Researcher: The target is the toxin MazF from Lactobacillaceae: MVEKTLIIEQGKIYWIDAEPHAGREEGGHSPRSGNIRRPVLVISNNRYNVGGMALVFPITSIKKMSRYLLPLKLKKPLQIILTQILGYDMVARRAKPSGFSVTSEQLDYLKQIVVHSV

The starting binder is an antibody Fv: VH: EVQLVESGGGLVKPGGSLRLSCAASGFTFSDYAMHWVRQTPEKRLEWVATIGLESSTTYFPDSVKGRFTISRDNAKNSLYLQMNSLRAEDTAVYYCARLYEGAMSGLSVILDVWGQGTTVTVSS VL: DIVMTQTPLSLSVTPGQPASISCKSSQRLIFDDEDNFLNWYLQKPGQSPQLLIYYASERFSGVPDRFSGSGSGTDFTLKISRVEAEDVGVYYCMQGKWVPHTFGGGTKVEIK

Predicted starting complex, target first:
């Protein structure tokens, strides 16, 4: 069995293993759904990502317009959750590239969101 | 009429190089992500490259990464696959294919238009 | 890599009879309990592949309603309710979820 080195690149969208939702006391993640894969956008730069850790924005299928959501340029309305920047161990979460990326314009905007949040 | 027409296939020795072209017509080429898929002599289909709307957003399987590059020229409605360090296992019919417009999921690769293919043979 | 396993490898079908093709993935293809990232393609003799079904069950434009897709998660089925001569060819499933995108090995459908 040959292990592949995971390379995490800024601006690319990856599928990762999700964690149980915080605050769901009774309805916590069931074992049958414990390997739910969720899409995230990598915002941290490639130098930061070398160790396998990355800063990401989660992506949602919520269809409502909001200043806290940035639409992807796709026919189905997928949106980046601007208020939920997260630090993930992408190796431990078994990240796989989706084959999709944000535009350079969207990436610049997302970088500005990060700056204004810290 | 939406069309994709591949060209540039041929016979090449192991270690050689070849550049494939795909001419697009009948749609706004710059609005679509594009792919290359190959079909081996055993009739297996293998995805080999993706290019997004911007030329810098590319993806490859490990089998060709570092040897193949994908590019596009939106002014010429053209997609290219540069193949270097060719191996016998790269022998295949190469198709260019179009991502179904923004995929309904947004993150699903769905290939709605395929070219006729161009044959690459890597042999001593 | 997501392994896509098709069965059977070939079918010989009397015209007008149904056909069924199975595709199993080594990973779940569903997103958000909603869409399965599974496509079906047909390659007729001497032609390039053509899209039949996307999202496991959605017929692409112009595909006859005798073709139907079903299944979810890891187990998917393509059915042809009444096989016609023009349905001859090799059928491939494909996962579009993550890189590398992978195809099943194909199922050859012939008329007996």
């Amino acid at each position: 069995m040959v292990e592949k080195t995971l390379i995490i690149e800024q601006g690319k969208i990856y599928w990762i293993d999700a964690e149980p939702h915080a605050g769901r006391e009774e309805g916590g993640h069931s074992p049958r759904s414990g390997n739910i894969r969720r899409p995230v956008l990598v915002i941290s730069n490639n130098r930061y990502n070398v160790g396998g850790m990355a800063l990401v924005f989660p992506i949602t299928s919520i269809k409502k317009m909001s200043r806290y959501l940035l639409p992807l340029k796709l026919k189905k309305p997928l949106q980046i959750i601007l208020t939920q920047i997260l630090g993930y161990d992408m190796v431990a979460r078994r990240a796989k590239p989706s084959g999709f990326s944000v535009t350079s314009e969207q990436l610049d905007y997302l970088k500005q969101i990060v700056v204004h949040s810290v | 009429e939406v069309q994709l027409v591949e060209s540039g296939g041929g016979l090449v020795k192991p270690g050689g190089s070849l550049r494939l072209s795909c001419a697009a017509s009948g749609f706004t080429f710059s609005d679509y992500a594009m792919h290359w898929v190959r079909q081996t002599p055993e009739k297996r289909l293998e995805w080999v490259a993706t290019i997004g709307l911007e030329s810098s957003t590319t993806y490859f399987p490990d089998s060709v990464k570092g040897r193949f590059t994908i590019s596009r020229d939106n002014a010429k409605n053209s997609l290219y696959l540069q193949m270097n360090s060719l191996r016998a296992e790269d022998t295949a019919v190469y198709y260019c294919a179009r991502l179904y417009e923004g995929a309904m999921s947004g993150l699903s690769v769905i290939l709605d238009v395929w070219g006729q293919g161009t044959t690459v043979t890597v042999s001593s | 890599d997501i392994v896509m396993t098709q069965t059977p490898l070939s079918l010989s079908v009397t015209p007008g009879q149904p056909a069924s093709i199975s595709c199993k993935s080594s990973q779940r293809l569903i997103f958000d309990d909603e869409d399965n990232f599974l496509n079906w393609y047909l390659q007729k003799p001497g032609q390039s592949p053509q899209l039949l079904i996307y999202y496991a069950s959605e017929r692409f434009s112009g595909v006859p309603d005798r073709f139907s897709g079903s299944g979810s998660g890891t187990d998917f089925t393509l059915k042809i309710s009444r096989v016609e001569a023009e349905d001859v060819g090799v059928y491939y499933c494909m996962q579009g979820k993550w890189v590398p995108h992978t195809f099943g090995g194909g199922t050859k459908v012939e008329i007996k």

What is the site like?

Modeller: Target I13, W15, P39, L78 and F100 form a hydrophobic patch, accompanied by lysines and arginines. Binder residues are marked HC for heavy chain or LC for light chain, and numbered sequentially along each. All structures and binding changes here are computed predictions, not measurements.

Researcher: Would LC F31->E likely compromise the binder's hold?

Modeller: Yes, the predicted hold is far weaker. In CDR-L1, LC F31 rests against target W15, P39 and L78. The mutant has no reliable pose, but a charge presumably suits that nonpolar surface poorly.

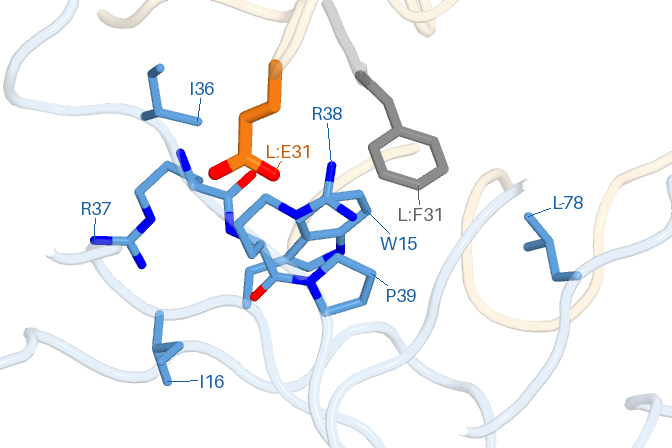
LC F31->E overlaid on the earlier pose near target W15, P39 and L78, with the old side chain gray, the new orange and target residues blue. Each close-up shows one of several predicted models, with close polar atoms joined by dashes; a bond that most other predictions lack is treated as absent in the text.

Researcher: Does HC Y59->K outperform the working design?

Modeller: No, it is predicted to underperform badly. This CDR-H2 tyrosine lies against target K12, P97, G99 and F100, and hydrogen bonds to S101 and the F100 backbone. The mutant cannot be placed confidently; lysine probably cannot replace that combination of ring and hydroxyl.

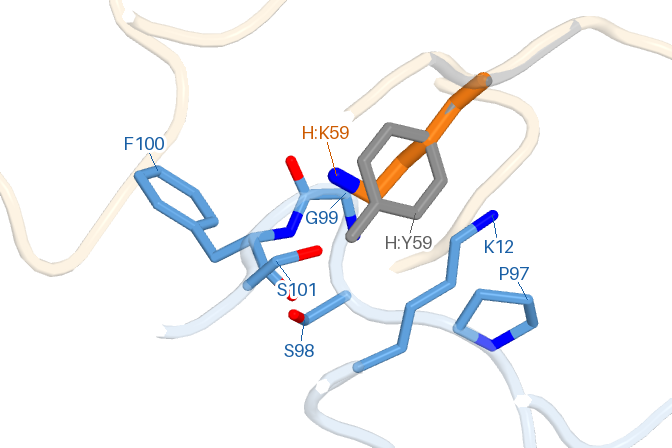
HC Y59->K overlaid on the earlier pose near target K12, P97, F100 and S101.

Researcher: Would LC F37->V make a stronger or weaker candidate?

Modeller: Much weaker, by prediction. LC F37, in CDR-L1, meets target W15. Valine may be too short to reach the indole, though there is no dependable pose to check.

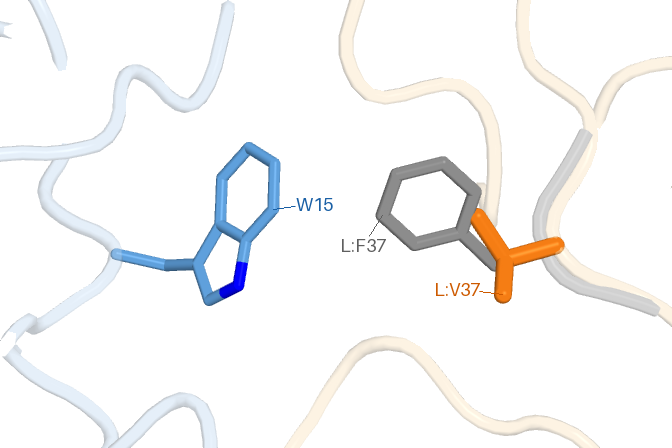
LC F37->V overlaid on the earlier pose beside target W15.

Researcher: True or false: HC T50->V with LC D35->E strengthens binding.

Modeller: False; computed binding gets far weaker. HC T50 in CDR-H2 only grazes target G99, while LC D35 in CDR-L1 forms a salt bridge with target K76. A longer acid might fit poorly, but the pose is uncertain and neither mutation can be singled out.

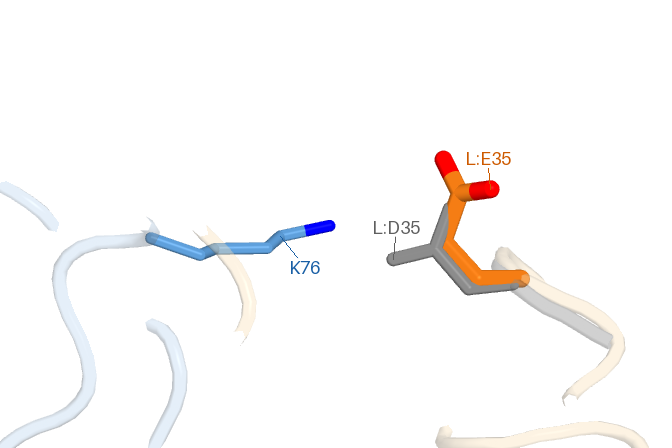
LC D35->E overlaid on the earlier pose beside target K76.

Researcher: Could HC T57->D give a tighter hold?

Modeller: Yes, the modelled hold tightens. This CDR-H2 threonine hardly reaches target S101, whereas aspartate hydrogen bonds to it, a carboxylate being a good partner for a hydroxyl. LC Y55 also gains contact with target K76. Both may help, and this mutant becomes the working design.

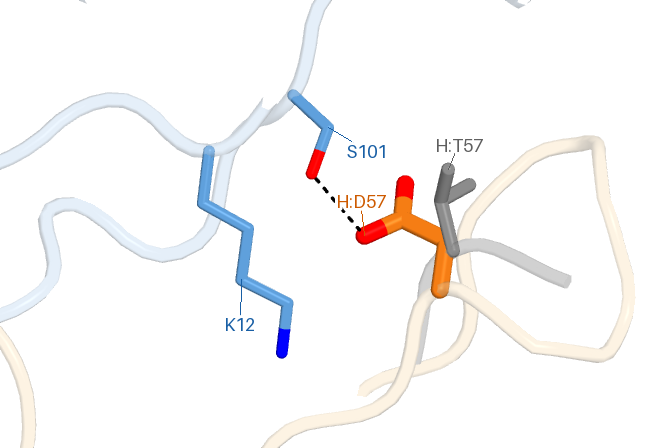
HC T57->D with target K12 and S101.

Researcher: Would HC S105->G likely compromise that hold?

Modeller: Unlikely; the predicted hold stays about the same. In CDR-H3, serine brushes target K73 and F100, and glycine brushes L74, so little seems to be exchanged. The working design keeps serine.

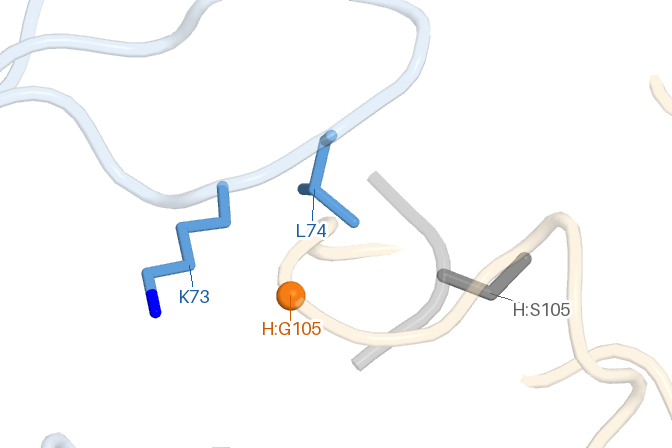
HC S105->G near target K73 and L74, with the old binder overlaid on the new pose.

Researcher: Is it fair to say HC Y59->I with HC L99->D outperforms the working design?

Modeller: No, it falls far behind in the prediction, with no trustworthy pose. Isoleucine lacks the tyrosine's ring and hydroxyl, while aspartate puts a charge where HC L99, in CDR-H3, meets target F100. Either could be costly.

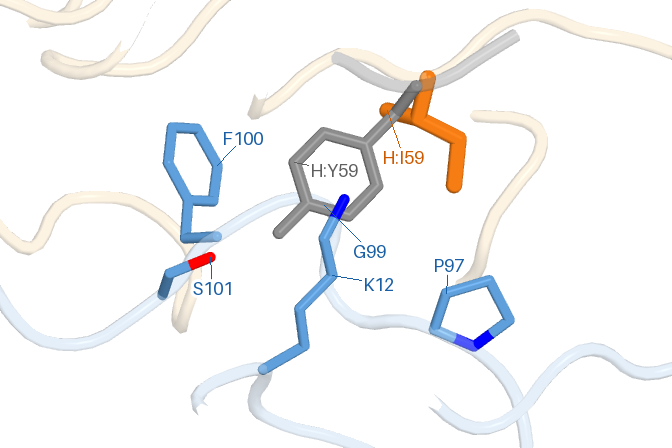
HC Y59->I with target K12, P97, F100 and S101.

Researcher: Is HC S105->G with LC W98->P a stronger or weaker candidate?

Modeller: Far weaker, the model suggests, and its placement is unresolved. LC W98 in CDR-L3 lies against target W15, R37 and K96. Since the glycine alone changes little, proline is the likelier cause. It may distort the loop where neighbouring LC V99 makes a backbone hydrogen bond with target P97.

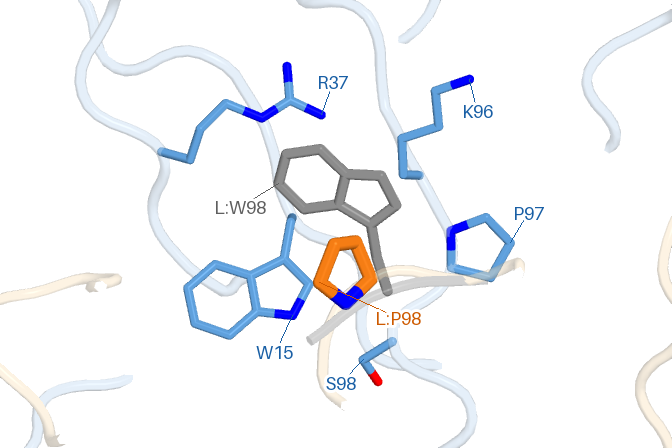
LC W98->P overlaid on the earlier pose near target W15, R37 and K96.

Researcher: True or false: LC F31->V strengthens binding.

Modeller: False; predicted binding weakens. Valine keeps contact with target W15 but gives up P39 and L78, and LC Y55 loses target K76. A small hydrophobic side chain apparently covers too little of the patch.

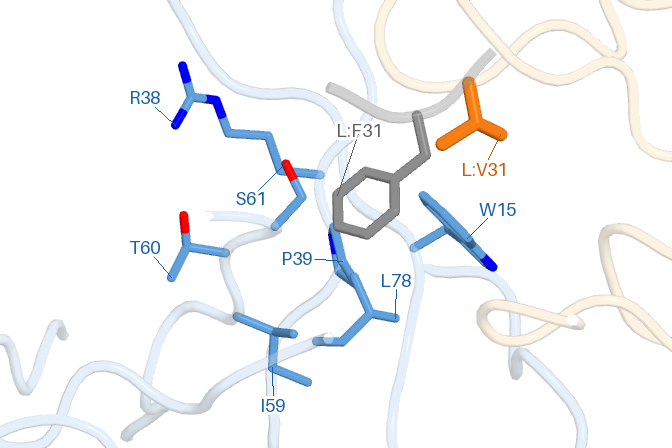
LC F31->V with target W15, P39 and L78.

Researcher: Could LC F31->P tighten the hold?

Modeller: No, a far looser hold is expected, and no convincing pose emerges. Proline removes the aromatic ring spanning target W15, P39 and L78, and may also bend CDR-L1. Of the replacements here, valine costs least, but none matches phenylalanine.

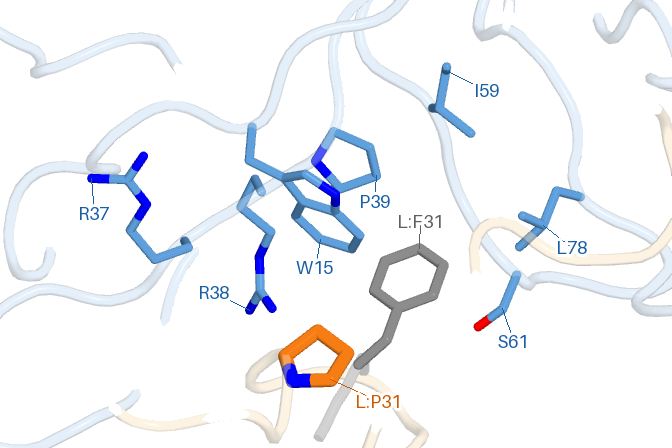
LC F31->P with target W15, P39 and L78.

Researcher: Would HC E101->Q likely compromise binding?

Modeller: Unlikely; computed binding is similar. This CDR-H3 glutamate only skims target K73, and glutamine skims K75, so the charge seems to matter little. LC D32 loses its salt bridge with target R38 without an evident penalty. Glutamate stays.

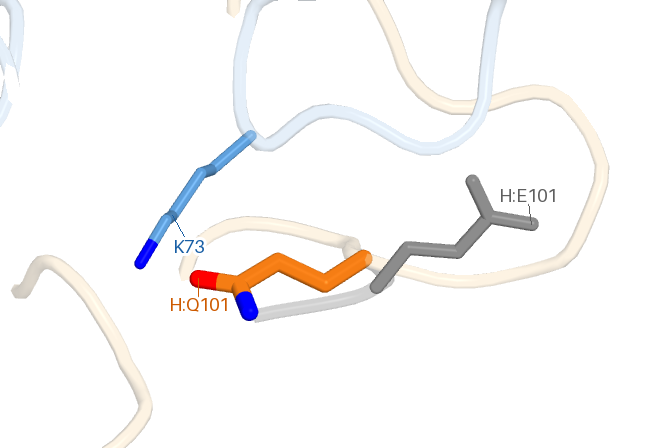
HC E101->Q with target K73.

Researcher: Does HC T58->L with LC D32->T outperform the working design?

Modeller: No, it is predicted to do far worse. HC T58 in CDR-H2 hydrogen bonds through its backbone to target K12. LC D32 in CDR-L1 pairs with target R38 and hydrogen bonds to S61. Losing that carboxylate could matter, but with paired mutations and no reliable pose, the cause stays open.

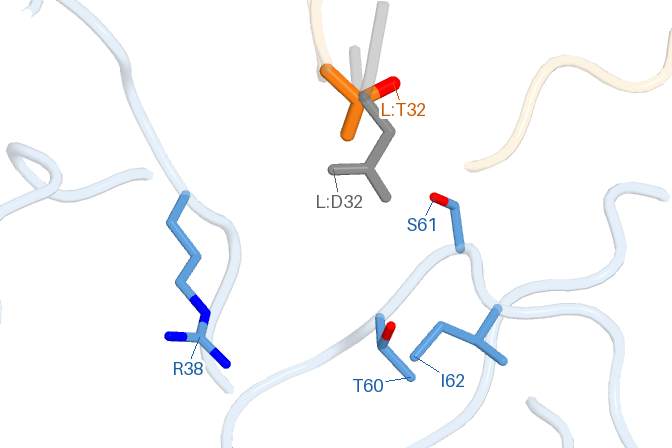
LC D32->T with target R38 and S61.

Researcher: Would LC F37->E be a stronger or weaker candidate?

Modeller: Weaker, as modelled. Glutamate scarcely meets target W15, where phenylalanine packs, and LC Y55 loses contact with target K76. Both mutants at LC 37 suggest the ring matters, though the contacts do not explain why glutamate costs less than valine.

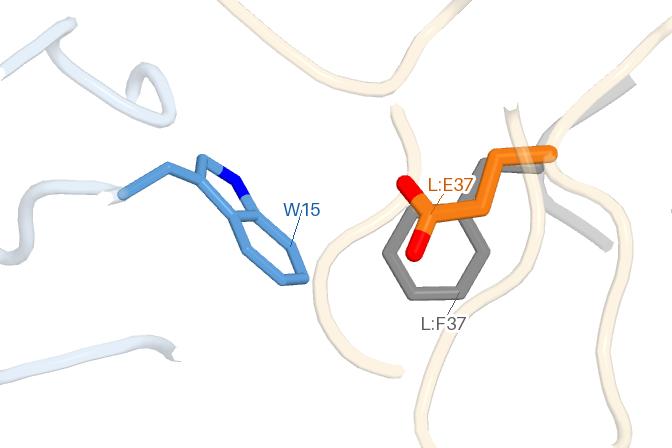
LC F37->E with target W15.

Researcher: True or false: LC K97->F with LC W98->E strengthens binding.

Modeller: True, predicted binding improves greatly. In CDR-L3, LC F97 keeps the backbone hydrogen bond and packing with target W15, and adds contact with R37. LC E98 gives up the tryptophan's contact with target W15, but forms a salt bridge with R37 and still lies against K96. Salt bridges also appear from HC D62 to target K4 and from LC D1 to target K96. Removing a positive charge and adding a negative one plausibly suits this basic surface. The mutations share the credit, and both enter the working design.

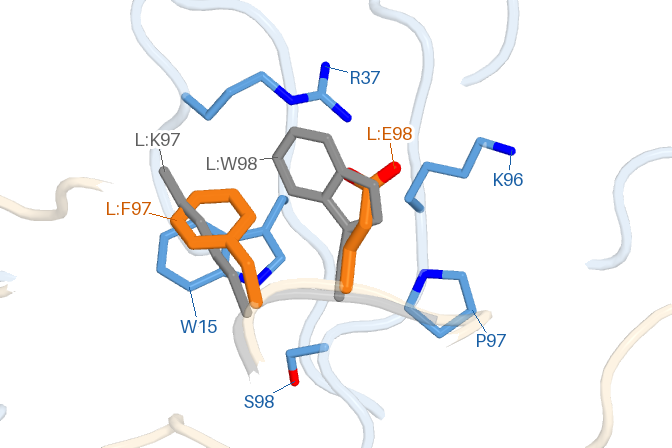
LC K97->F and LC W98->E with target W15, R37 and K96.

Researcher: Could LC E98->M give a tighter hold?

Modeller: No, the predicted hold loosens. Methionine touches target W15, R37 and K96 but cannot form the salt bridge, and LC D32 loses its own with target R38. Charge pairing appears more useful here than extra packing, so glutamate stays.

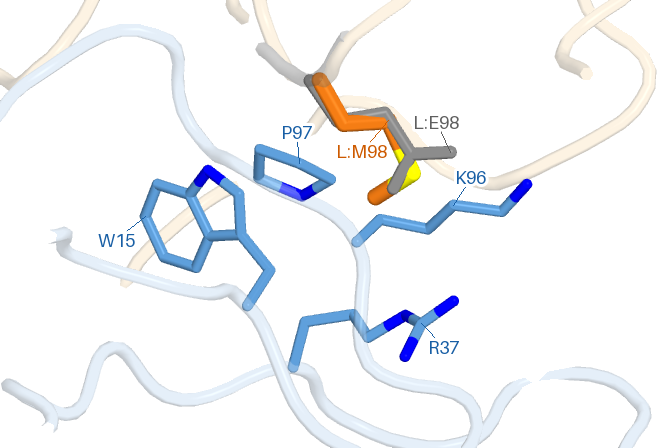
LC E98->M with target W15, R37 and K96.

Researcher: Would HC M104->K likely compromise the hold?

Modeller: Unlikely; the hold is predicted to tighten. Neither CDR-H3 residue makes much contact: methionine grazes target K75, and lysine grazes K76. However, neighbouring HC S105 gains hydrogen bonds to the backbone of target K75, so the benefit may come from how the loop settles. The lysine is kept.

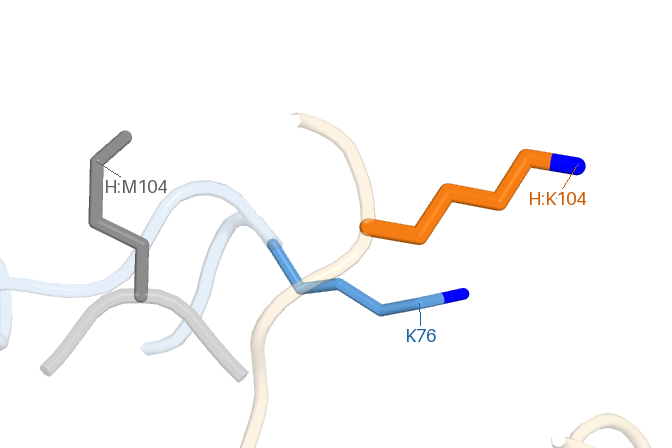
HC M104->K near target K76, with the old binder overlaid on the new pose.

Researcher: Which design is best overall?

Modeller: The one carrying HC T57->D, HC M104->K, LC K97->F and LC W98->E. It is predicted to bind far better than the start, with a confidently modelled interface: VH: EVQLVESGGGLVKPGGSLRLSCAASGFTFSDYAMHWVRQTPEKRLEWVATIGLESSDTYFPDSVKGRFTISRDNAKNSLYLQMNSLRAEDTAVYYCARLYEGAKSGLSVILDVWGQGTTVTVSS VL: DIVMTQTPLSLSVTPGQPASISCKSSQRLIFDDEDNFLNWYLQKPGQSPQLLIYYASERFSGVPDRFSGSGSGTDFTLKISRVEAEDVGVYYCMQGFEVPHTFGGGTKVEIK

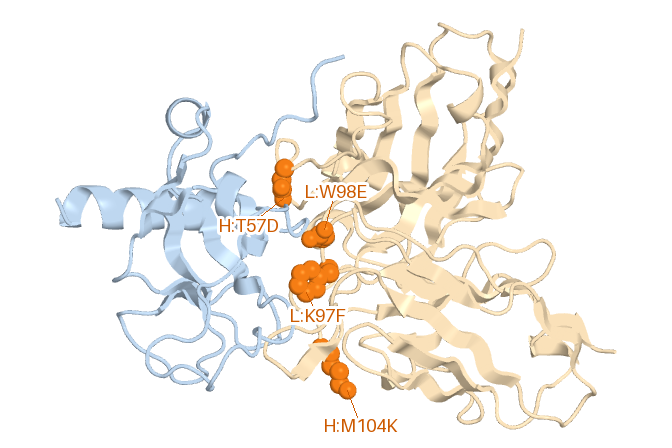
The whole final complex, with the target pale blue, the binder pale orange and side chains that differ from the start as orange spheres.

Researcher: What does this target want from a binder?

Modeller: The predictions favor aromatic rings at LC 31 and LC 37 against target W15, joined by LC F97 in the best design. HC L99, L107 and V109 supply nonpolar cover for target F100, and tyrosine at HC 59 combines packing with hydrogen bonding.

Around that core, they favor aspartate at HC 57 for target S101 and glutamate at LC 98 for target R37, with LC D32 and D35 retained opposite target R38 and K76. Lysine at HC 104 is preferred to methionine, perhaps because it helps CDR-H3 pair with the target backbone.

They argue against shrinking or charging the aromatic positions LC 31, LC 37 and HC 59, placing proline at LC 31 or LC 98, and trading the LC 98 salt bridge for hydrophobic contact.